Target: Glutaredoxin-like protein

Target sequence: MYTLSTCPWCKKSKSFFAEKNIPFEFIDYDKASEEEKQKIREVCSTYGEGIAFPFVIIGDDAVVGYNPQKYMKLLES

Starting minibinder: MNNLSPAELRELIRYLDALMRVTRRARREGVSAVREVRRYMRENPTSLSLEEIHTMLKGDEKSENSEEEKARDMIEAFRLMKEMAERELAQ

Predicted complex (target, then binder):
Amino acid sequence: MYTLSTCPWCKKSKSFFAEKNIPFEFIDYDKASEEEKQKIREVCSTYGEGIAFPFVIIGDDAVVGYNPQKYMKLLES
Amino acid sequence: MNNLSPAELRELIRYLDALMRVTRRARREGVSAVREVRRYMRENPTSLSLEEIHTMLKGDEKSENSEEEKARDMIEAFRLMKEMAERELAQ
Repeated sequence: MYTLSTCPWCKKSKSFFAEKNIPFEFIDYDKASEEEKQKIREVCSTYGEGIAFPFVIIGDDAVVGYNPQKYMKLLES
Repeated sequence: MNNLSPAELRELIRYLDALMRVTRRARREGVSAVREVRRYMRENPTSLSLEEIHTMLKGDEKSENSEEEKARDMIEAFRLMKEMAERELAQ
């Protein structure tokens, strides 16, 4: 998951996965180096999305924003 | 928003205060806060990079929340960004 450290929606998404005991990793884009930011932009583009936060990757799919219904659908596949 | 000069930090703080006012007004009027903030940014250009604000607005826009909750979270996000800038100035 890619996040911004000032983003309350990002905190809501992190809480969703933590509450369900689903392991997840995150990188704060706003604290990343310019080199890392470029890599994050490239990864997001492979899903057909520009950067927007939170950027949540589940398996082969990406979900933008705090969207618990979409998270559940992808997790239940 | 990394490695800003003191002058840039002061401009950022001023700009974030304006965005909070726009967001609070949009919340009171029951209109889209994201739309009103984007309008303000278009009408009030700055030399500062606003990439992080634009990417946050897109994520907020796509989230499964009411317009009221989105506006509240935007105010909090701008407040936190302002606090970070103020801490940087105090160094």

All structures were computed, and whether a change strengthened, weakened or maintained binding was a prediction, never a measurement.

## Design 1: position 65

Changing N to E at position 65 reduced predicted binding. This binder loop asparagine had only grazed target W9, K12 and Y66, and the glutamate variant could not be placed reliably on the target. The nearby lysine was apparently not enough to make an acid favorable here.

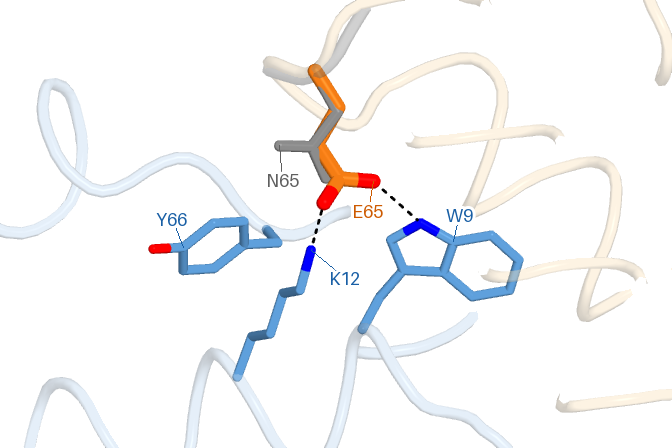
N to E at position 65, with the old side chain in gray, the new one in orange and target W9, K12 and Y66 in blue. Dashes in these pictures mark polar contacts in a single prediction; the description keeps to bonds found in a majority of the models.

## Design 2: positions 2 and 62

N to V at position 2, together with K to D at position 62, gave weaker predicted binding than the start. The binder's loop residue N2 had hydrogen-bonded to the backbone of target D30, while K62 in helix 3 had formed a salt bridge with target E49 and rested on V64. The variant's pose was uncertain. Losing the amide or reversing the charge near E49 could each have been responsible.

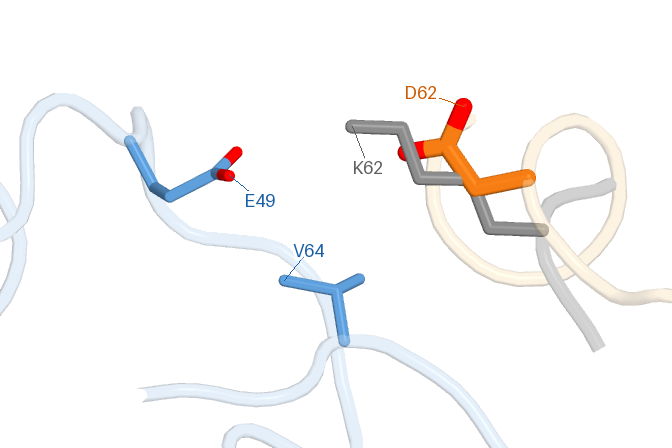
K to D at position 62, laid onto the earlier pose beside target E49 and V64.

## Design 3: position 59

With G to V at position 59, predicted binding was reduced. The glycine in binder helix 3 had lightly brushed target A52, F53, V64 and G65. No dependable complex emerged with valine, possibly because the helix passed too close to the target to admit a branched side chain.

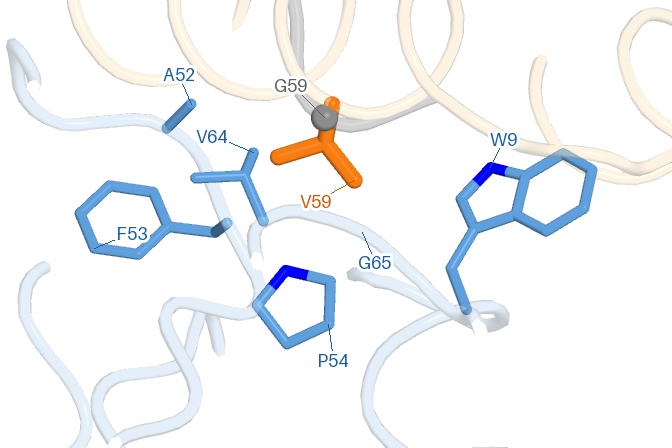
G to V at position 59, overlaid on the earlier pose with target W9, A52, F53, P54, V64 and G65.

## Design 4: position 62

K to Q at position 62 weakened predicted binding. Glutamine lacked the charge that had paired the binder's lysine with target E49, a plausible cost in the starting design. The model was too uncertain to show whether the contact with target V64 survived.

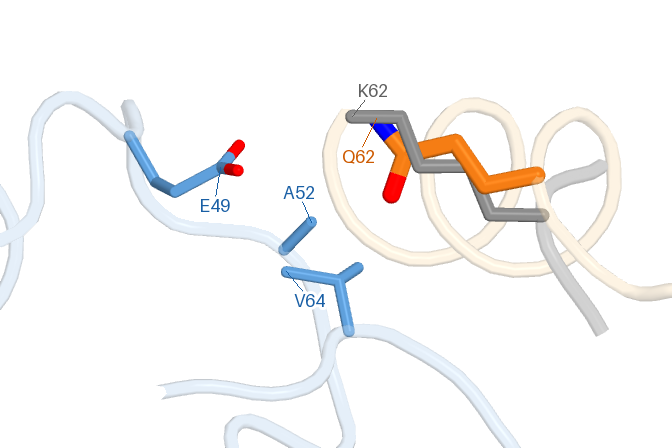
K to Q at position 62, superimposed on the earlier pose near target E49, A52 and V64.

## Design 5: positions 70 and 76

This design combined K to D at position 70 with E to R at position 76, and predicted binding was reduced. In binder helix 4, K70 had made no consistent target contact, while E76 had leaned on target P8. With no reliable pose and neither change tested alone, the cause stayed open.

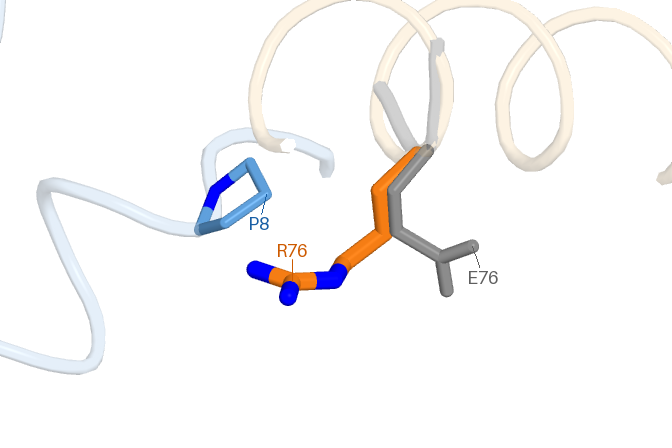
E to R at position 76, laid onto the earlier pose next to target P8.

## Design 6: position 56

After M to L at position 56, predicted binding was weaker than the start's. The methionine in binder helix 3 had packed against target L4. Shorter and less flexible, leucine may have fitted less well in this sequence, though its placement was too doubtful to tell.

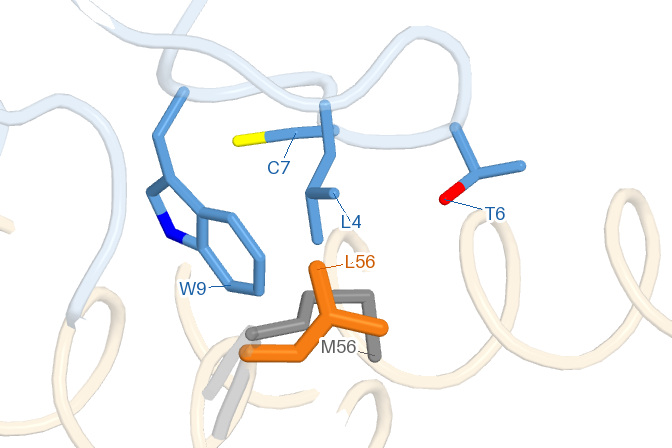
M to L at position 56, with target L4, T6, C7 and W9.

## Design 7: position 58

Changing K to V at position 58 reduced predicted binding, so the start remained the running best. The binder's lysine had lain against target A52, and the variant had no trustworthy pose. Valine's short reach and lower helix propensity may both have counted against it in helix 3.

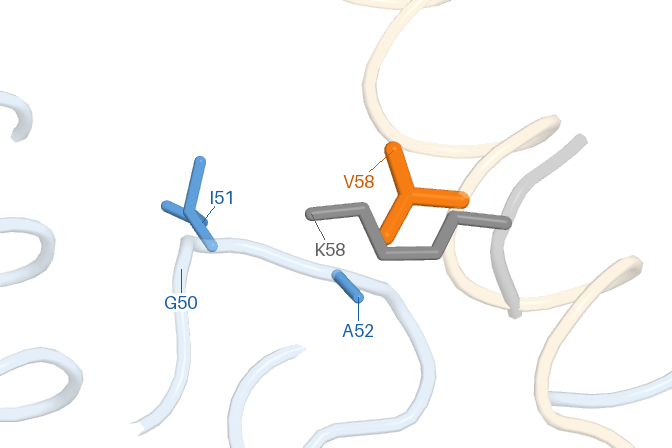
K to V at position 58, with target G50, I51 and A52.

## Design 8: position 60

Changing D to A at position 60 greatly improved predicted binding. From binder helix 3, both side chains packed against target W9. Alanine probably suited the site because it favors helices and avoids pressing a charge against an aromatic ring. Elsewhere, binder E51 gained packing with target Y29 and I51, and the backbone of binder E64 gained a hydrogen bond to target N67. This design became the running best.

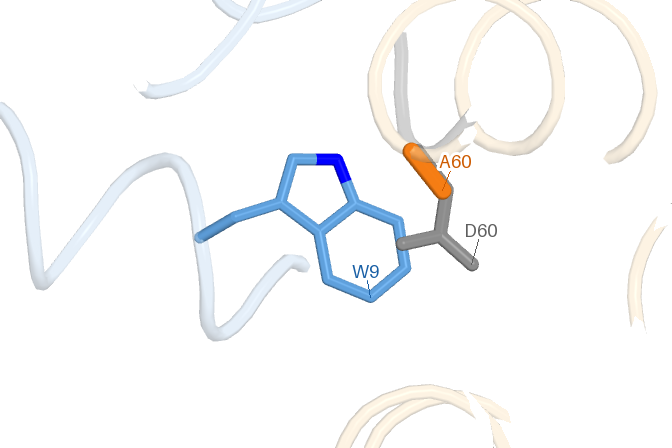
D to A at position 60, beside target W9.

## Design 9: positions 56 and 77

M to I at position 56, with A to Y at position 77, made predicted binding much weaker. In the running best, binder M56 had contacted target L4 and W9, and A77 in helix 4 had sat against target P8. The new complex could not be modelled with confidence. Isoleucine's branching near the backbone or tyrosine's bulk might have disrupted the fit, but their effects could not be separated.

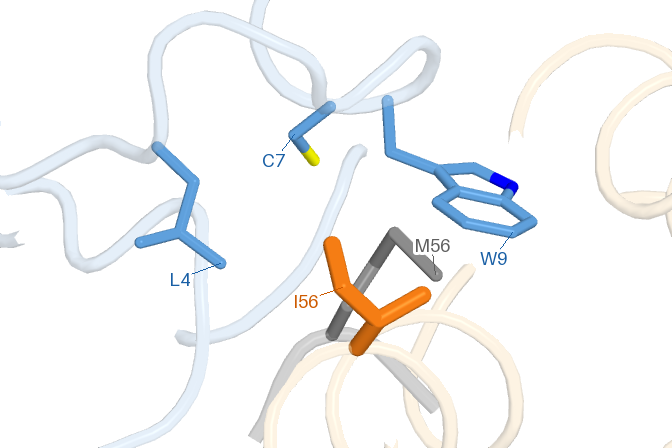
M to I at position 56, with target L4, C7 and W9.

## Design 10: position 52

With E to I at position 52, predicted binding was reduced. The glutamate in binder helix 3 had touched target D30 despite their shared negative charge, whereas isoleucine packed against target L4 and Y29. Binder M84 also reached target T6, but binder E51 lost its packing with target Y29 and I51. That loss may have outweighed the relief of charge repulsion.

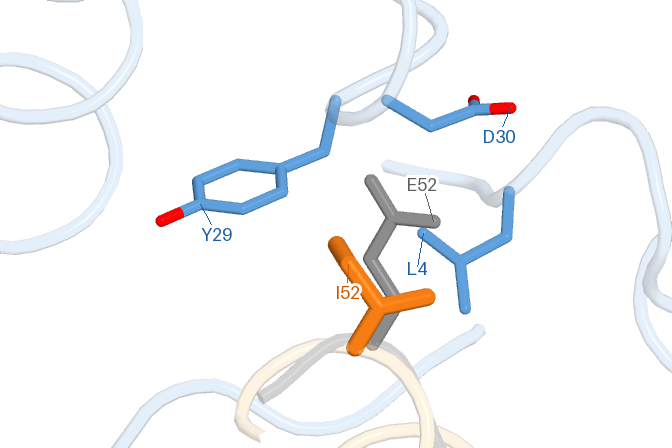
E to I at position 52, with target L4, Y29 and D30.

## Design 11: position 63

S to Y at position 63 sharply reduced predicted binding. The binder's loop serine had nestled against target Y66 and hydrogen-bonded to its backbone. No reliable pose was found with tyrosine, whose ring was probably too large and would have held the hydroxyl too far out to keep that bond.

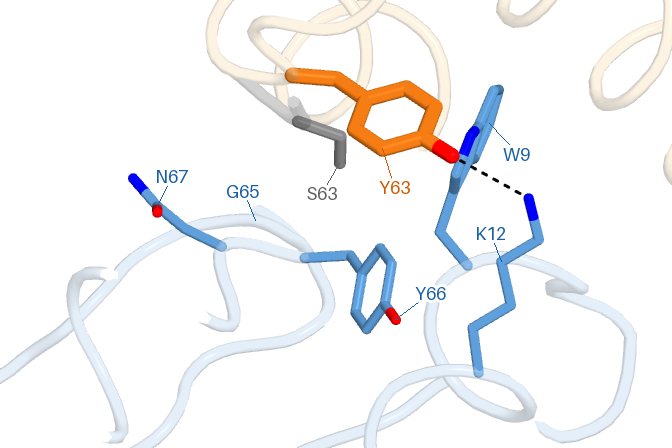
S to Y at position 63, with target W9, K12, G65, Y66 and N67.

## Design 12: position 65

N to T at position 65 gave stronger predicted binding and was carried forward alongside A60. The binder loop residue packed against target Y66 both before and after, so the contacts did not explain the gain.

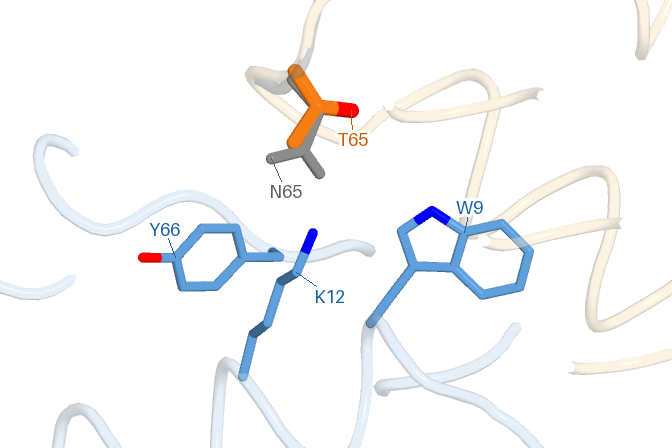
N to T at position 65, with target W9, K12 and Y66.

## Design 13: position 74

Following M to F at position 74, predicted binding was weaker than that of the running best. Both side chains reached target W9 from binder helix 4, but binder E76 lost its contact with target P8. The rigid ring may have nudged the helix out of position.

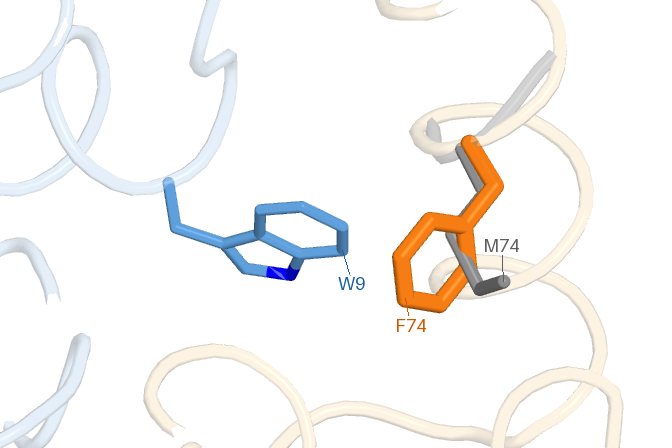
M to F at position 74, beside target W9.

## Design 14: position 59

G to L at position 59 left predicted binding far weaker. The binder's glycine had skimmed target A52, F53, V64 and G65, and the leucine variant had no well-defined placement. Together with the valine result, this suggested that the sparse contacts reflected a tight gap with little room to fill.

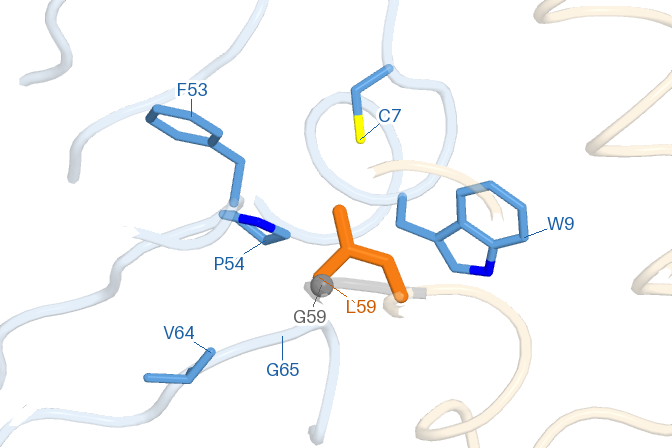
G to L at position 59, with target C7, W9, F53, P54, V64 and G65.

## Design 15: position 55

T to G at position 55 made predicted binding far stronger. This residue of binder helix 3 gave up its packing against target I51 and F53 but kept its backbone-to-backbone hydrogen bond with F53. Binder E52 gained contacts with target L4 and Y29 and a salt bridge with K37, so removing the side chain may have let the helix settle more favorably.

The backbones of binder K62 and E64 lost their hydrogen bonds to target N67, and binder A77 lost contact with target P8. The design nonetheless became the running best.

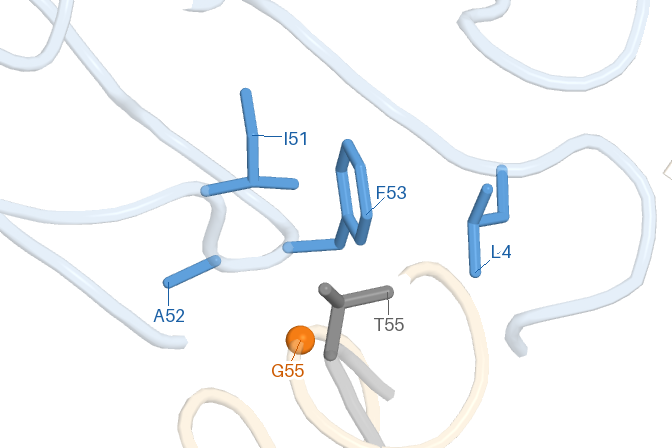
T to G at position 55, with target L4, I51, A52 and F53.

## Design 16: positions 56 and 65

Pairing M to L at position 56 with T to M at position 65 improved predicted binding, and both were kept. Binder L56 retained methionine's contacts with target L4 and W9 and added C7, while binder residue 65 switched from target Y66 to W9. The binder's K62 backbone bond to target N67 and its A77 contact with target P8 returned, though binder E69 lost a salt bridge with target K12.

Fuller nonpolar cover around C7 and W9 may have helped, but neither change could be credited alone. Leucine had reduced predicted binding in design 6, so either its effect depended on the surrounding sequence or M65 outweighed its cost.

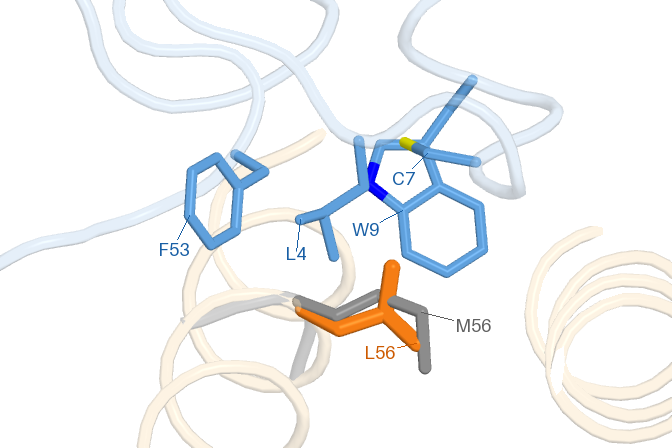
M to L at position 56, with target L4, C7, W9 and F53.

## Design 17: positions 62 and 77

With K to H at position 62 and A to S at position 77, predicted binding was essentially unchanged. Binder H62 still touched target V64 but lacked the backbone hydrogen bond to N67. Binder S77 traded packing against target P8 for a hydrogen bond to the backbone of T6. The running best's K62 no longer paired with target E49, which may have made it easier to replace than before. Neither change was kept.

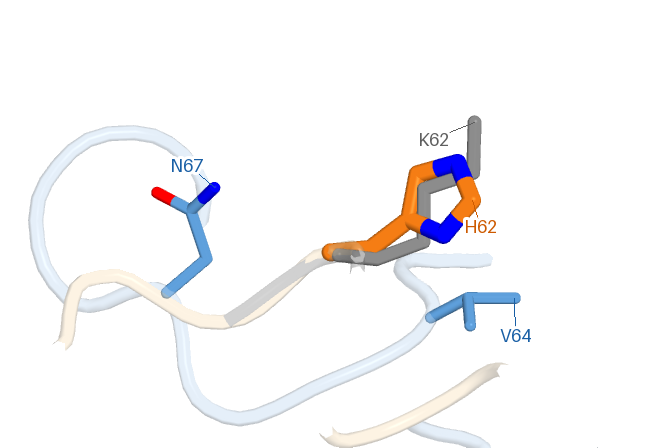
K to H at position 62, with target V64 and N67.

## Design 18: position 47

S to P at position 47 left predicted binding about the same, and the running best stood. Neither residue made lasting contact with the target, and this binder loop seemed to tolerate proline's restricted backbone.

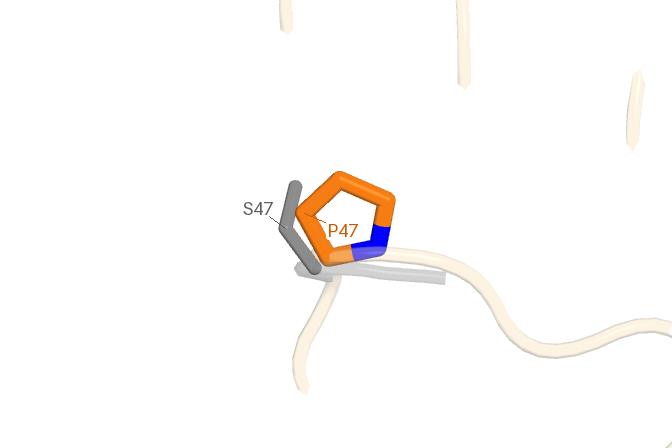
S to P at position 47, with no target residue near enough to be drawn.

## Design 19: position 64

After E to D at position 64, predicted binding was little changed. The shorter side chain in the binder loop lost glutamate's packing with target N67, P68 and Q69 and its hydrogen bond to the Q69 backbone. The backbone-to-backbone bond with target Y66 persisted and may have mattered more. The change was not carried forward.

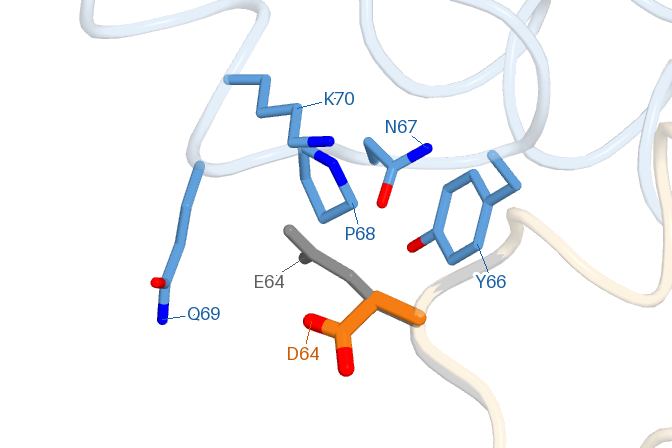
E to D at position 64, with target Y66, N67, P68, Q69 and K70.

## Final sequence and interface

Design 16 was the best overall, with a confidently modelled interface and much stronger predicted binding than the start. Its net changes were T to G at position 55, M to L at position 56, D to A at position 60 and N to M at position 65.

Final minibinder: MNNLSPAELRELIRYLDALMRVTRRARREGVSAVREVRRYMRENPTSLSLEEIHGLLKGAEKSEMSEEEKARDMIEAFRLMKEMAERELAQ

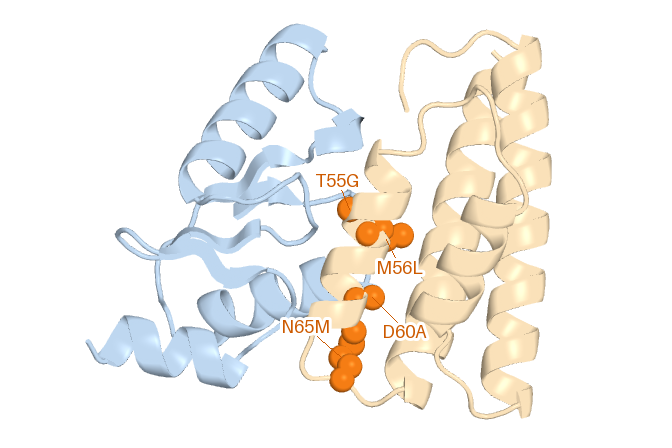
The whole final complex, with the target in pale blue, the binder in pale orange and the side chains that differ from the start as orange spheres.

The predictions favored an interface carried by binder helix 3, the following loop and helix 4. The largest gains came from small residues: glycine at 55, with its backbone bonded to target F53, and alanine at 60, against target W9. Leucine at 56 and methionine at 65, favored as a pair, joined methionine at 74 in a nonpolar cluster around W9. Further along helix 4, A77 met target P8, and L80, M81 and M84 covered target T6.

Around this core, the best model paired binder E51, E52, K58 and D73 with the opposite charges of target R41, K37, E49 and K12, respectively, although positions 51 and 73 were never varied. The binder loop held the backbone of target Y66 through a small serine at 63 and the main chain at 64, where either acidic side chain served.

The predictions argued most clearly against bulk at binder positions 59 and 63. Isoleucine at 52, valine at 58, glutamine at 62, glutamate at 65 and phenylalanine at 74 were also disfavored where tested. Overall, they favored small residues where the backbones approached, aliphatic side chains around target W9 and complementary charges at the edges.